Interviewer: The target is the FAD-binding FR-type domain of the heme-dependent oxidative N-demethylase beta subunit from Ectopseudomonas mendocina.

Target sequence: STLLDVRVAAIRELTPVIREYSFEALASTLPGFSAGSHVQLHLPNGRRNAYSLLSDPADTRQYRIAVRQQDASRGGSRYLHQHLKVGDRLRLSPPANLFPLH

Starting nanobody, numbered sequentially along the chain: EVQLLESGGGEVQPGGSLRLSCAASGFTVSDHLMSWYRQAPGKQREWVSIIFINGFTLWAESVKGRFTISRDNAKNTLYLQMSSLRAEDTAVYYCARIDVPRRSGGIPKLYNYWGQGTLVTVKP

A model of the two together, with the target as the first chain:
Amino acid sequence: STLLDVRVAAIRELTPVIREYSFEALASTLPGFSAGSHVQLHLPNGRRNAYSLLSDPADTRQYRIAVRQQDASRGGSRYLHQHLKVGDRLRLSPPANLFPLH
Amino acid sequence: EVQLLESGGGEVQPGGSLRLSCAASGFTVSDHLMSWYRQAPGKQREWVSIIFINGFTLWAESVKGRFTISRDNAKNTLYLQMSSLRAEDTAVYYCARIDVPRRSGGIPKLYNYWGQGTLVTVKP
Repeated sequence: STLLDVRVAAIRELTPVIREYSFEALASTLPGFSAGSHVQLHLPNGRRNAYSLLSDPADTRQYRIAVRQQDASRGGSRYLHQHLKVGDRLRLSPPANLFPLH
Repeated sequence: EVQLLESGGGEVQPGGSLRLSCAASGFTVSDHLMSWYRQAPGKQREWVSIIFINGFTLWAESVKGRFTISRDNAKNTLYLQMSSLRAEDTAVYYCARIDVPRRSGGIPKLYNYWGQGTLVTVKP
């Protein structure tokens, strides 16, 4: 329930339509997570989108996610591609891991 | 030396299936971002699908529900299972290892190691 305050530390273009975003905590560390966890981004436009965590689960310094630009059904993904830059701040819900199948 | 060798291409009727393989040497497939691209005659190379180190996958909208990327770590091989093939899928398909340097600041340029490609022809 406690939101994490983060800053965009890096953006990598993995393909012409997929960007990787790295987030680092404004505090000292981020919670660890289990494989398959996702975080919910709380965007300034009021949208909340969930993305799978791609970083090492033991890495408490940063989280990484991948966002597909061409998913027009996800207004949040469009917002990220159009507006989010290195250095910008946002809030995340902490990692959640729902494994309906392994 | 990094090498990627695609195989499995050929001619197929519309609605058919093919499985492409990409044998990798000089590195471990599961340690890297791996992807498939394709290039139709007279068009630019376009991204098809990607598999992340943790096994998560994404695909281009044009192949949604028809193509599946996978890997076999014991064989050090990347696959693309193609089904419901259409004439517009005709292209040379390339395996790629995506190397993007980890640096702060900016959006670094994409840097790929490419295979030689394998031709897939879907008859009209």

Designer: None of these binders has been made or assayed, so all structures and binding effects are predictions.

Interviewer: What does Arg102Val do in the binder's CDR3?

Designer: It comes out far behind the start in the prediction. Arg102 lies near target Arg64, so removing its positive charge might seem helpful. Yet the valine mutant has no reliably modelled complex, which suggests that relieving repulsion is not enough.

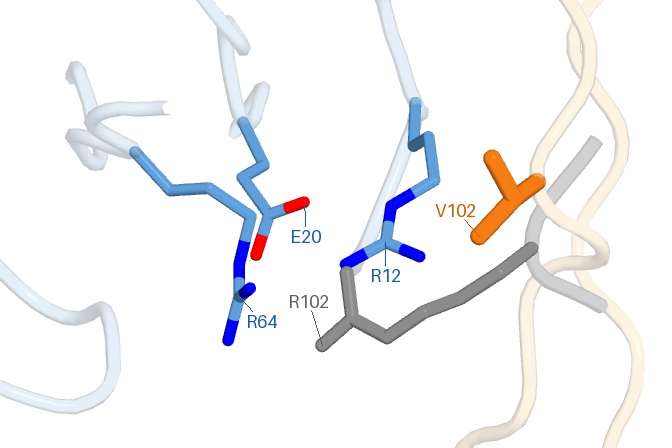
Arg102Val beside target Arg12, Glu20 and Arg64, with the old side chain gray, the new one orange and target residues blue. Each close-up shows one of several predicted models, with close polar atoms joined by dashes; the discussion ignores those that don't recur across predictions.

Interviewer: And Phe52Ile, in CDR2?

Designer: It is predicted to be strongly deleterious. Phe52 rests against target Leu14, Leu54 and Ala66, and with isoleucine the binder's placement becomes uncertain. The smaller, branched side chain probably cannot span that hydrophobic patch.

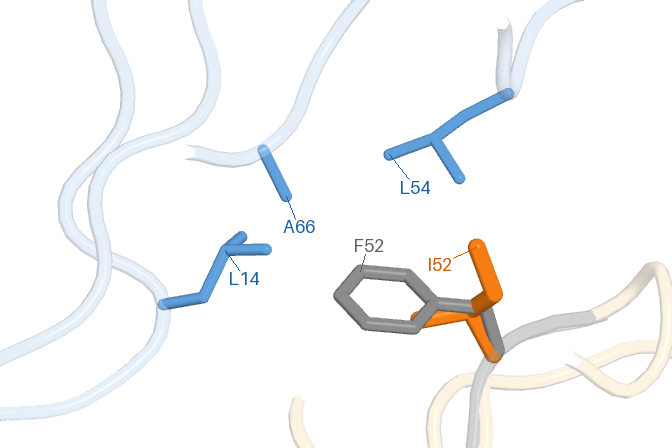
Phe52Ile laid onto the earlier pose, with target Leu14, Leu54 and Ala66.

Interviewer: How about Leu33Met, Leu58Gln and Ser104Ile together?

Designer: That mutant is inferior by the score, with no dependable pose. In the start, Leu33 meets target Leu14, Leu58 meets target Ile18, and Ser104 grazes target Ala9. Polar glutamine may suit a hydrophobic contact poorly, but no single change can be blamed.

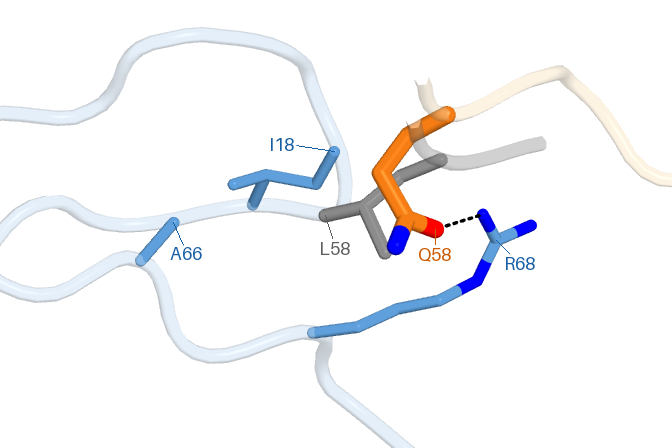
Leu58Gln with target Ile18, Ala66 and Arg68.

Interviewer: What about Phe52Leu with Gly105Gln and Ile107Met?

Designer: It is far less likely to bind, by the model, and its contacts are unresolved. It alters both the Phe52 ring and Ile107, which lies against target Ile11 and Glu13, while Gly105 has no stable partner. This fits a need for the ring without isolating it.

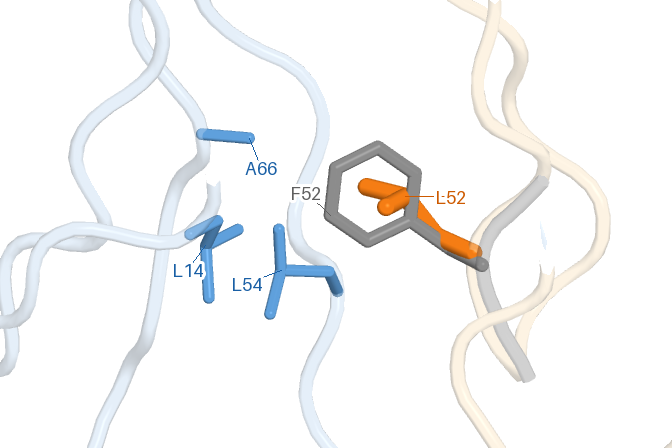
Phe52Leu with target Leu14, Leu54 and Ala66.

Interviewer: How does Pro101Gly fare?

Designer: It is far inferior by the score, and no clear binding arrangement emerges. Pro101 only brushes target Arg12, so contacts explain little. Proline restricts the backbone whereas glycine frees it, so CDR3 may lose a useful shape.

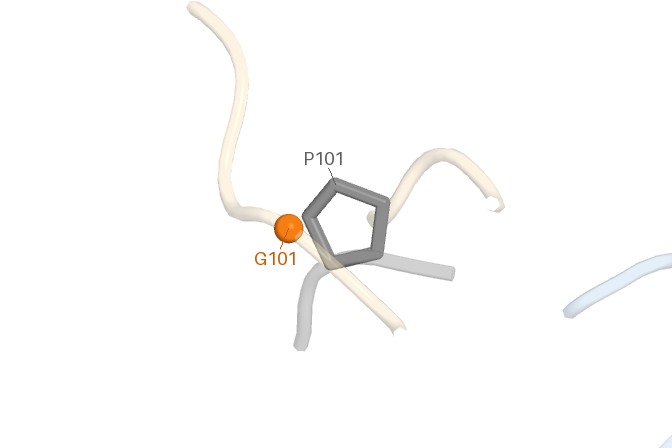
Pro101Gly, with no target residue close enough to be drawn.

Interviewer: And Leu110Val, further along CDR3?

Designer: It is predicted to be neutral, so the start remains the current lead. Leu110 presses on target Leu14, while the shorter valine only skims target Glu13 and Leu14. Binder Asn54 also loses its hydrogen bond to the backbone of target Leu53. Neither interaction appears essential.

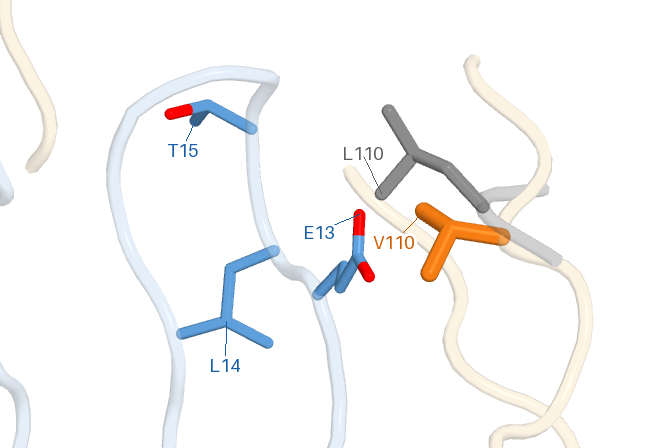
Leu110Val with target Glu13, Leu14 and Thr15.

Interviewer: What happens with Arg103Leu?

Designer: It falls far behind in the prediction and cannot be placed with confidence. Arg103 makes only glancing contact with target Ala10, which does not account for so large a loss.

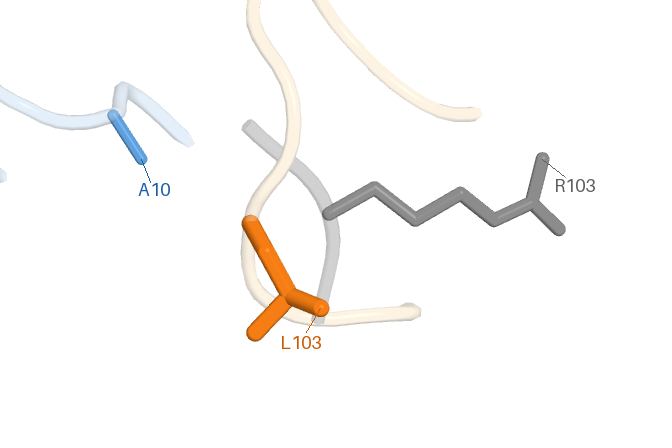
Arg103Leu with target Ala10.

Interviewer: What does Arg102Gln do?

Designer: It is predicted to be strongly deleterious, leaving no trustworthy pose. Glutamine removes the charge near target Arg64 while staying polar, yet fares like valine. The trouble with valine is therefore probably more than its hydrophobicity or branching.

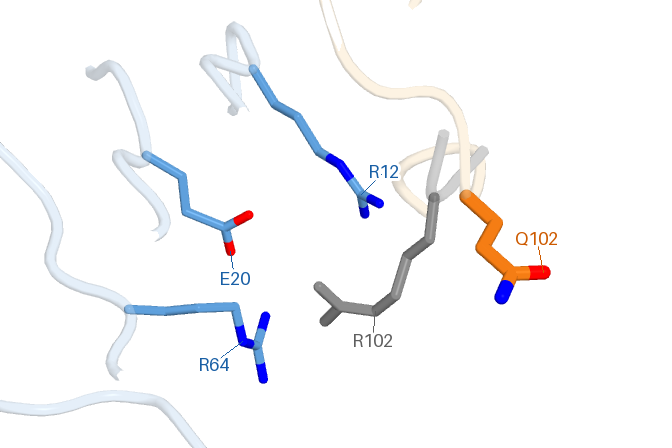
Arg102Gln with target Arg12, Glu20 and Arg64.

Interviewer: And Phe56Leu, Arg102Glu and Pro108Thr together?

Designer: They come out about level in the prediction and are not kept. Leu56 retains target Leu54 but loses target Ser52, and Glu102 finds no lasting partner. Where Pro108 grazes target Ile11 and Arg12, Thr108 rests on that arginine and forms backbone-to-backbone hydrogen bonds with target Ile11 and Glu13. Unlike proline, threonine has a backbone NH to offer a strand, so gains there may offset losses elsewhere.

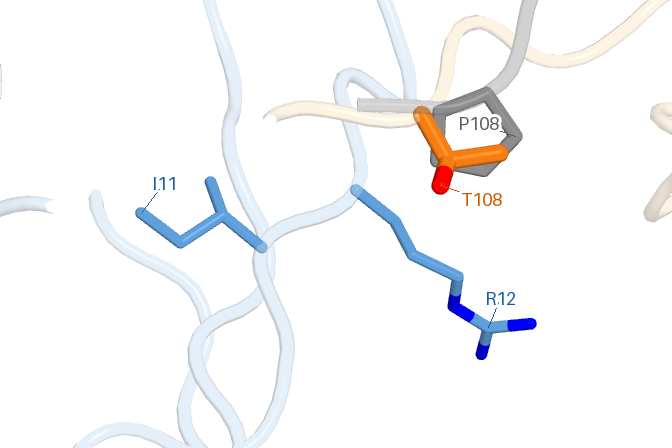
Pro108Thr with target Ile11 and Arg12.

Interviewer: What about Phe56Leu alone?

Designer: It is roughly equal by the score, and the current lead stands. Here leucine touches target Ser52 and Leu54, just as phenylalanine does. This CDR2 position seems to manage without an aromatic ring.

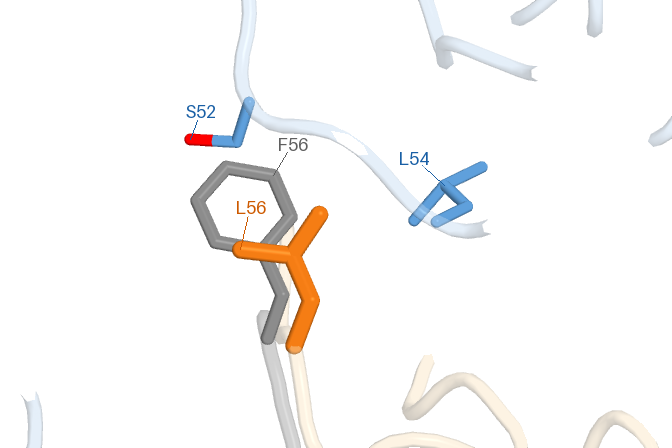
Phe56Leu with target Ser52 and Leu54.

Interviewer: How does Ile50Tyr fare, also in CDR2?

Designer: The mutant is much less likely to bind, by the model, and has no settled position. Ile50 lightly touches target Leu14, Thr15 and Ile18. There may be too little room there for tyrosine's bulky ring and hydroxyl.

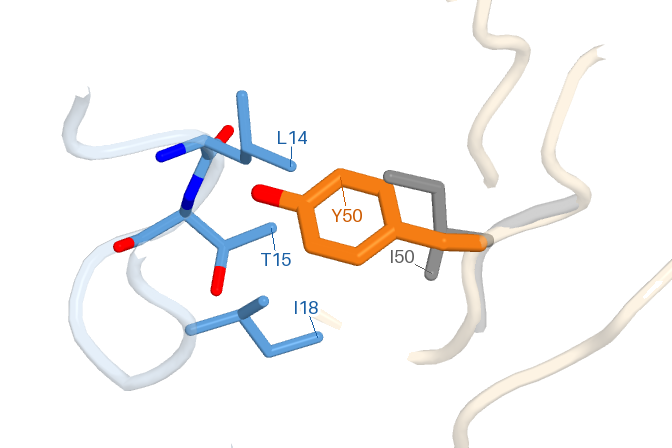
Ile50Tyr laid onto the earlier pose, with target Leu14, Thr15 and Ile18.

Interviewer: And Lys109His, in CDR3?

Designer: It is superior by the score and becomes the current lead. Neither lysine nor histidine consistently touches the target, but neighbouring binder Pro108 now rests against target Glu13. The benefit may be indirect, arising from how the loop sits.

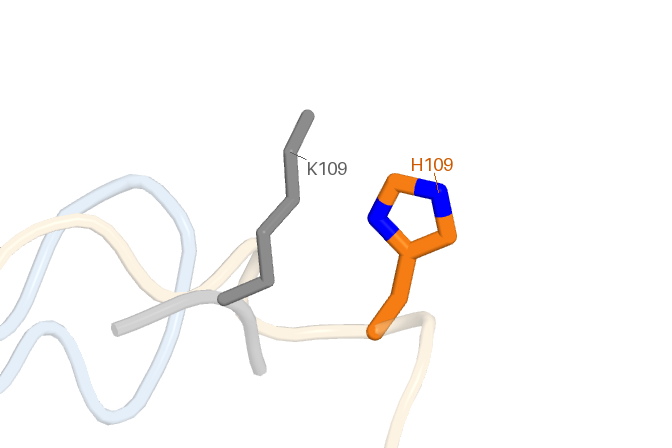
Lys109His, with the old binder laid onto the new pose and no target residue close enough to be drawn.

Interviewer: What does Ser104Trp do on that background?

Designer: It comes out behind in the prediction and is dropped. In the current lead, Ser104 skims target Ile11 and Val86, while tryptophan brushes only the valine. Binder His109 gains contact with target Pro16, but the large ring itself seems to find little to cover.

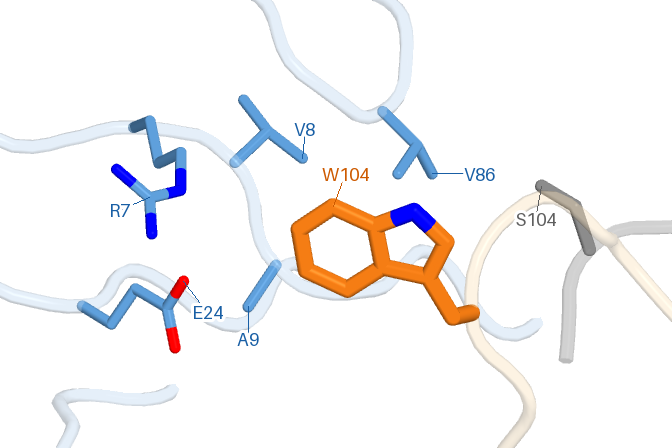
Ser104Trp, with the old binder laid onto the new pose, near target Arg7, Val8, Ala9, Glu24 and Val86.

Interviewer: How about Phe52Ile, Pro101Trp and Arg103Leu together?

Designer: That mutant is far inferior by the score, with no credible docking. It removes the ring from target Leu14, Leu54 and Ala66, and replaces Pro101 and Arg103, which graze target Arg12 and Ile11 respectively. Phe52Ile and Arg103Leu are each predicted to be very harmful alone, so this says little about Trp101.

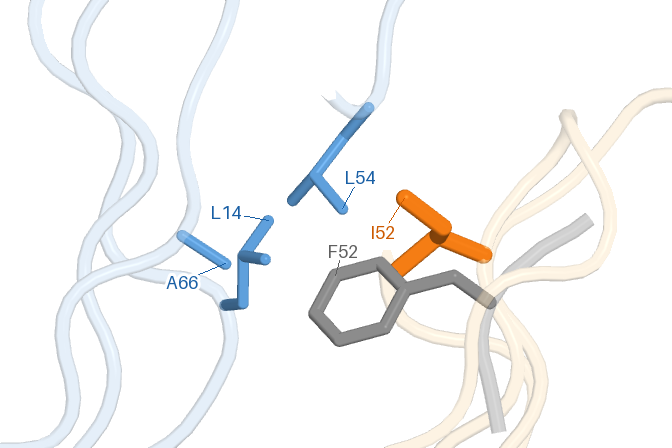
Phe52Ile with target Leu14, Leu54 and Ala66.

Interviewer: And Leu33Ile, in CDR1?

Designer: It is predicted to be beneficial and joins His109 in the current lead. Both side chains lie against target Leu14, so the contacts do not explain the gain. Isoleucine branches closer to the backbone and may fit more snugly.

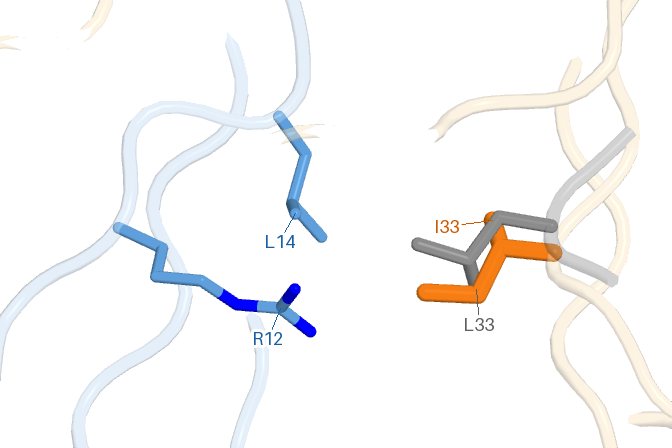
Leu33Ile with target Arg12 and Leu14.

Interviewer: What about Asn54Ile, Arg102Trp and Gly106Arg together?

Designer: They come out ahead in the prediction, and all are kept. Arg102 sits near the like charges of target Arg12 and Arg64, whereas Trp102 spreads across target Ala10, Ile11, Arg12, Glu20, Tyr21, Ser22 and Arg64. A broad, uncharged ring can lie against arginines and cover surface that valine or glutamine could not.

Ile54 gives up asparagine's hydrogen bond to the backbone of target Leu53 but still touches target Leu54 and Leu101. Gly106 grazes target Glu13, while Arg106 has no consistent partner, and binder Pro108 loses contact with target Pro16. Trp102 is a plausible contributor, but the effects of these changes cannot be separated.

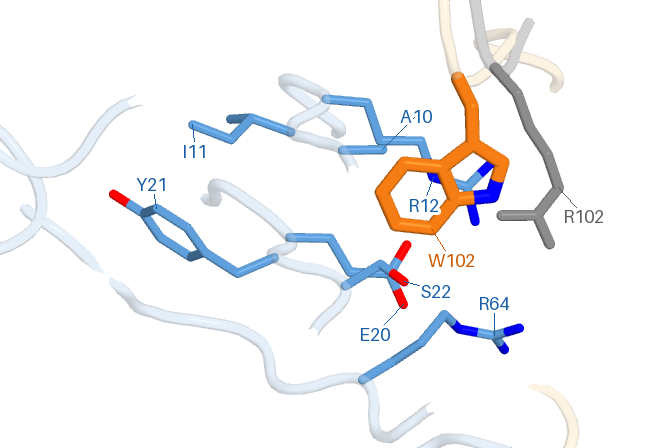
Arg102Trp with target Ala10, Ile11, Arg12, Glu20, Tyr21, Ser22 and Arg64.

Interviewer: Which design ranks highest overall?

Designer: The one carrying Leu33Ile, Asn54Ile, Arg102Trp, Gly106Arg and Lys109His. It is far superior to the start by the score, and its interface is predicted with moderate confidence.

Its sequence: EVQLLESGGGEVQPGGSLRLSCAASGFTVSDHIMSWYRQAPGKQREWVSIIFIIGFTLWAESVKGRFTISRDNAKNTLYLQMSSLRAEDTAVYYCARIDVPWRSGRIPHLYNYWGQGTLVTVKP

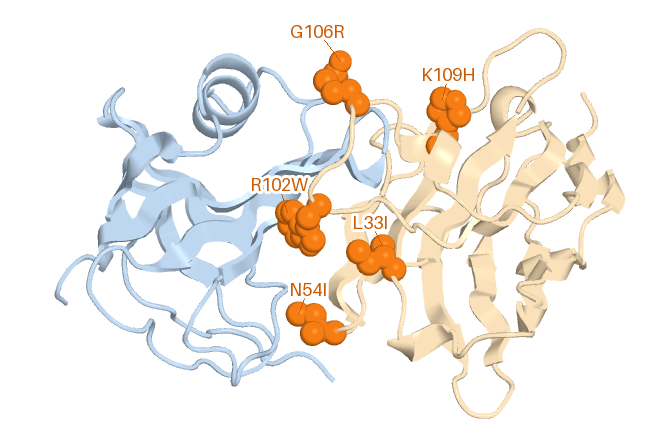
The whole final complex, with the target pale blue, the binder pale orange and side chains that differ from the start as orange spheres.

Interviewer: What does this target want from a binder?

Designer: The predictions favor hydrophobic cover for target Leu14, Leu54 and Ala66. On the binder, that means an aromatic Phe52, isoleucine at 33 and 50, and phenylalanine or leucine at 56, with Ile54 alongside. Framework Trp47 covers target Thr15, Val17, Ile18 and Arg68. That arginine also takes a hydrogen bond from the backbone of binder Trp59 and a salt bridge from binder Glu61, though no mutant probes these contacts.

In CDR3, the favored design has a backbone hydrogen bond from Val100 to target Arg12, Pro108 against target Glu13, Leu14 and Thr15, and histidine at 109. It also lays Trp102 across the target's strands, a choice supported only together with Ile54 and Arg106.

The predictions argue against shrinking binder Phe52, putting tyrosine at 50 or tryptophan at 104, and merely neutralizing 102 with valine or glutamine. They also favor keeping Pro101 and Arg103, which appear to matter despite hardly touching the target.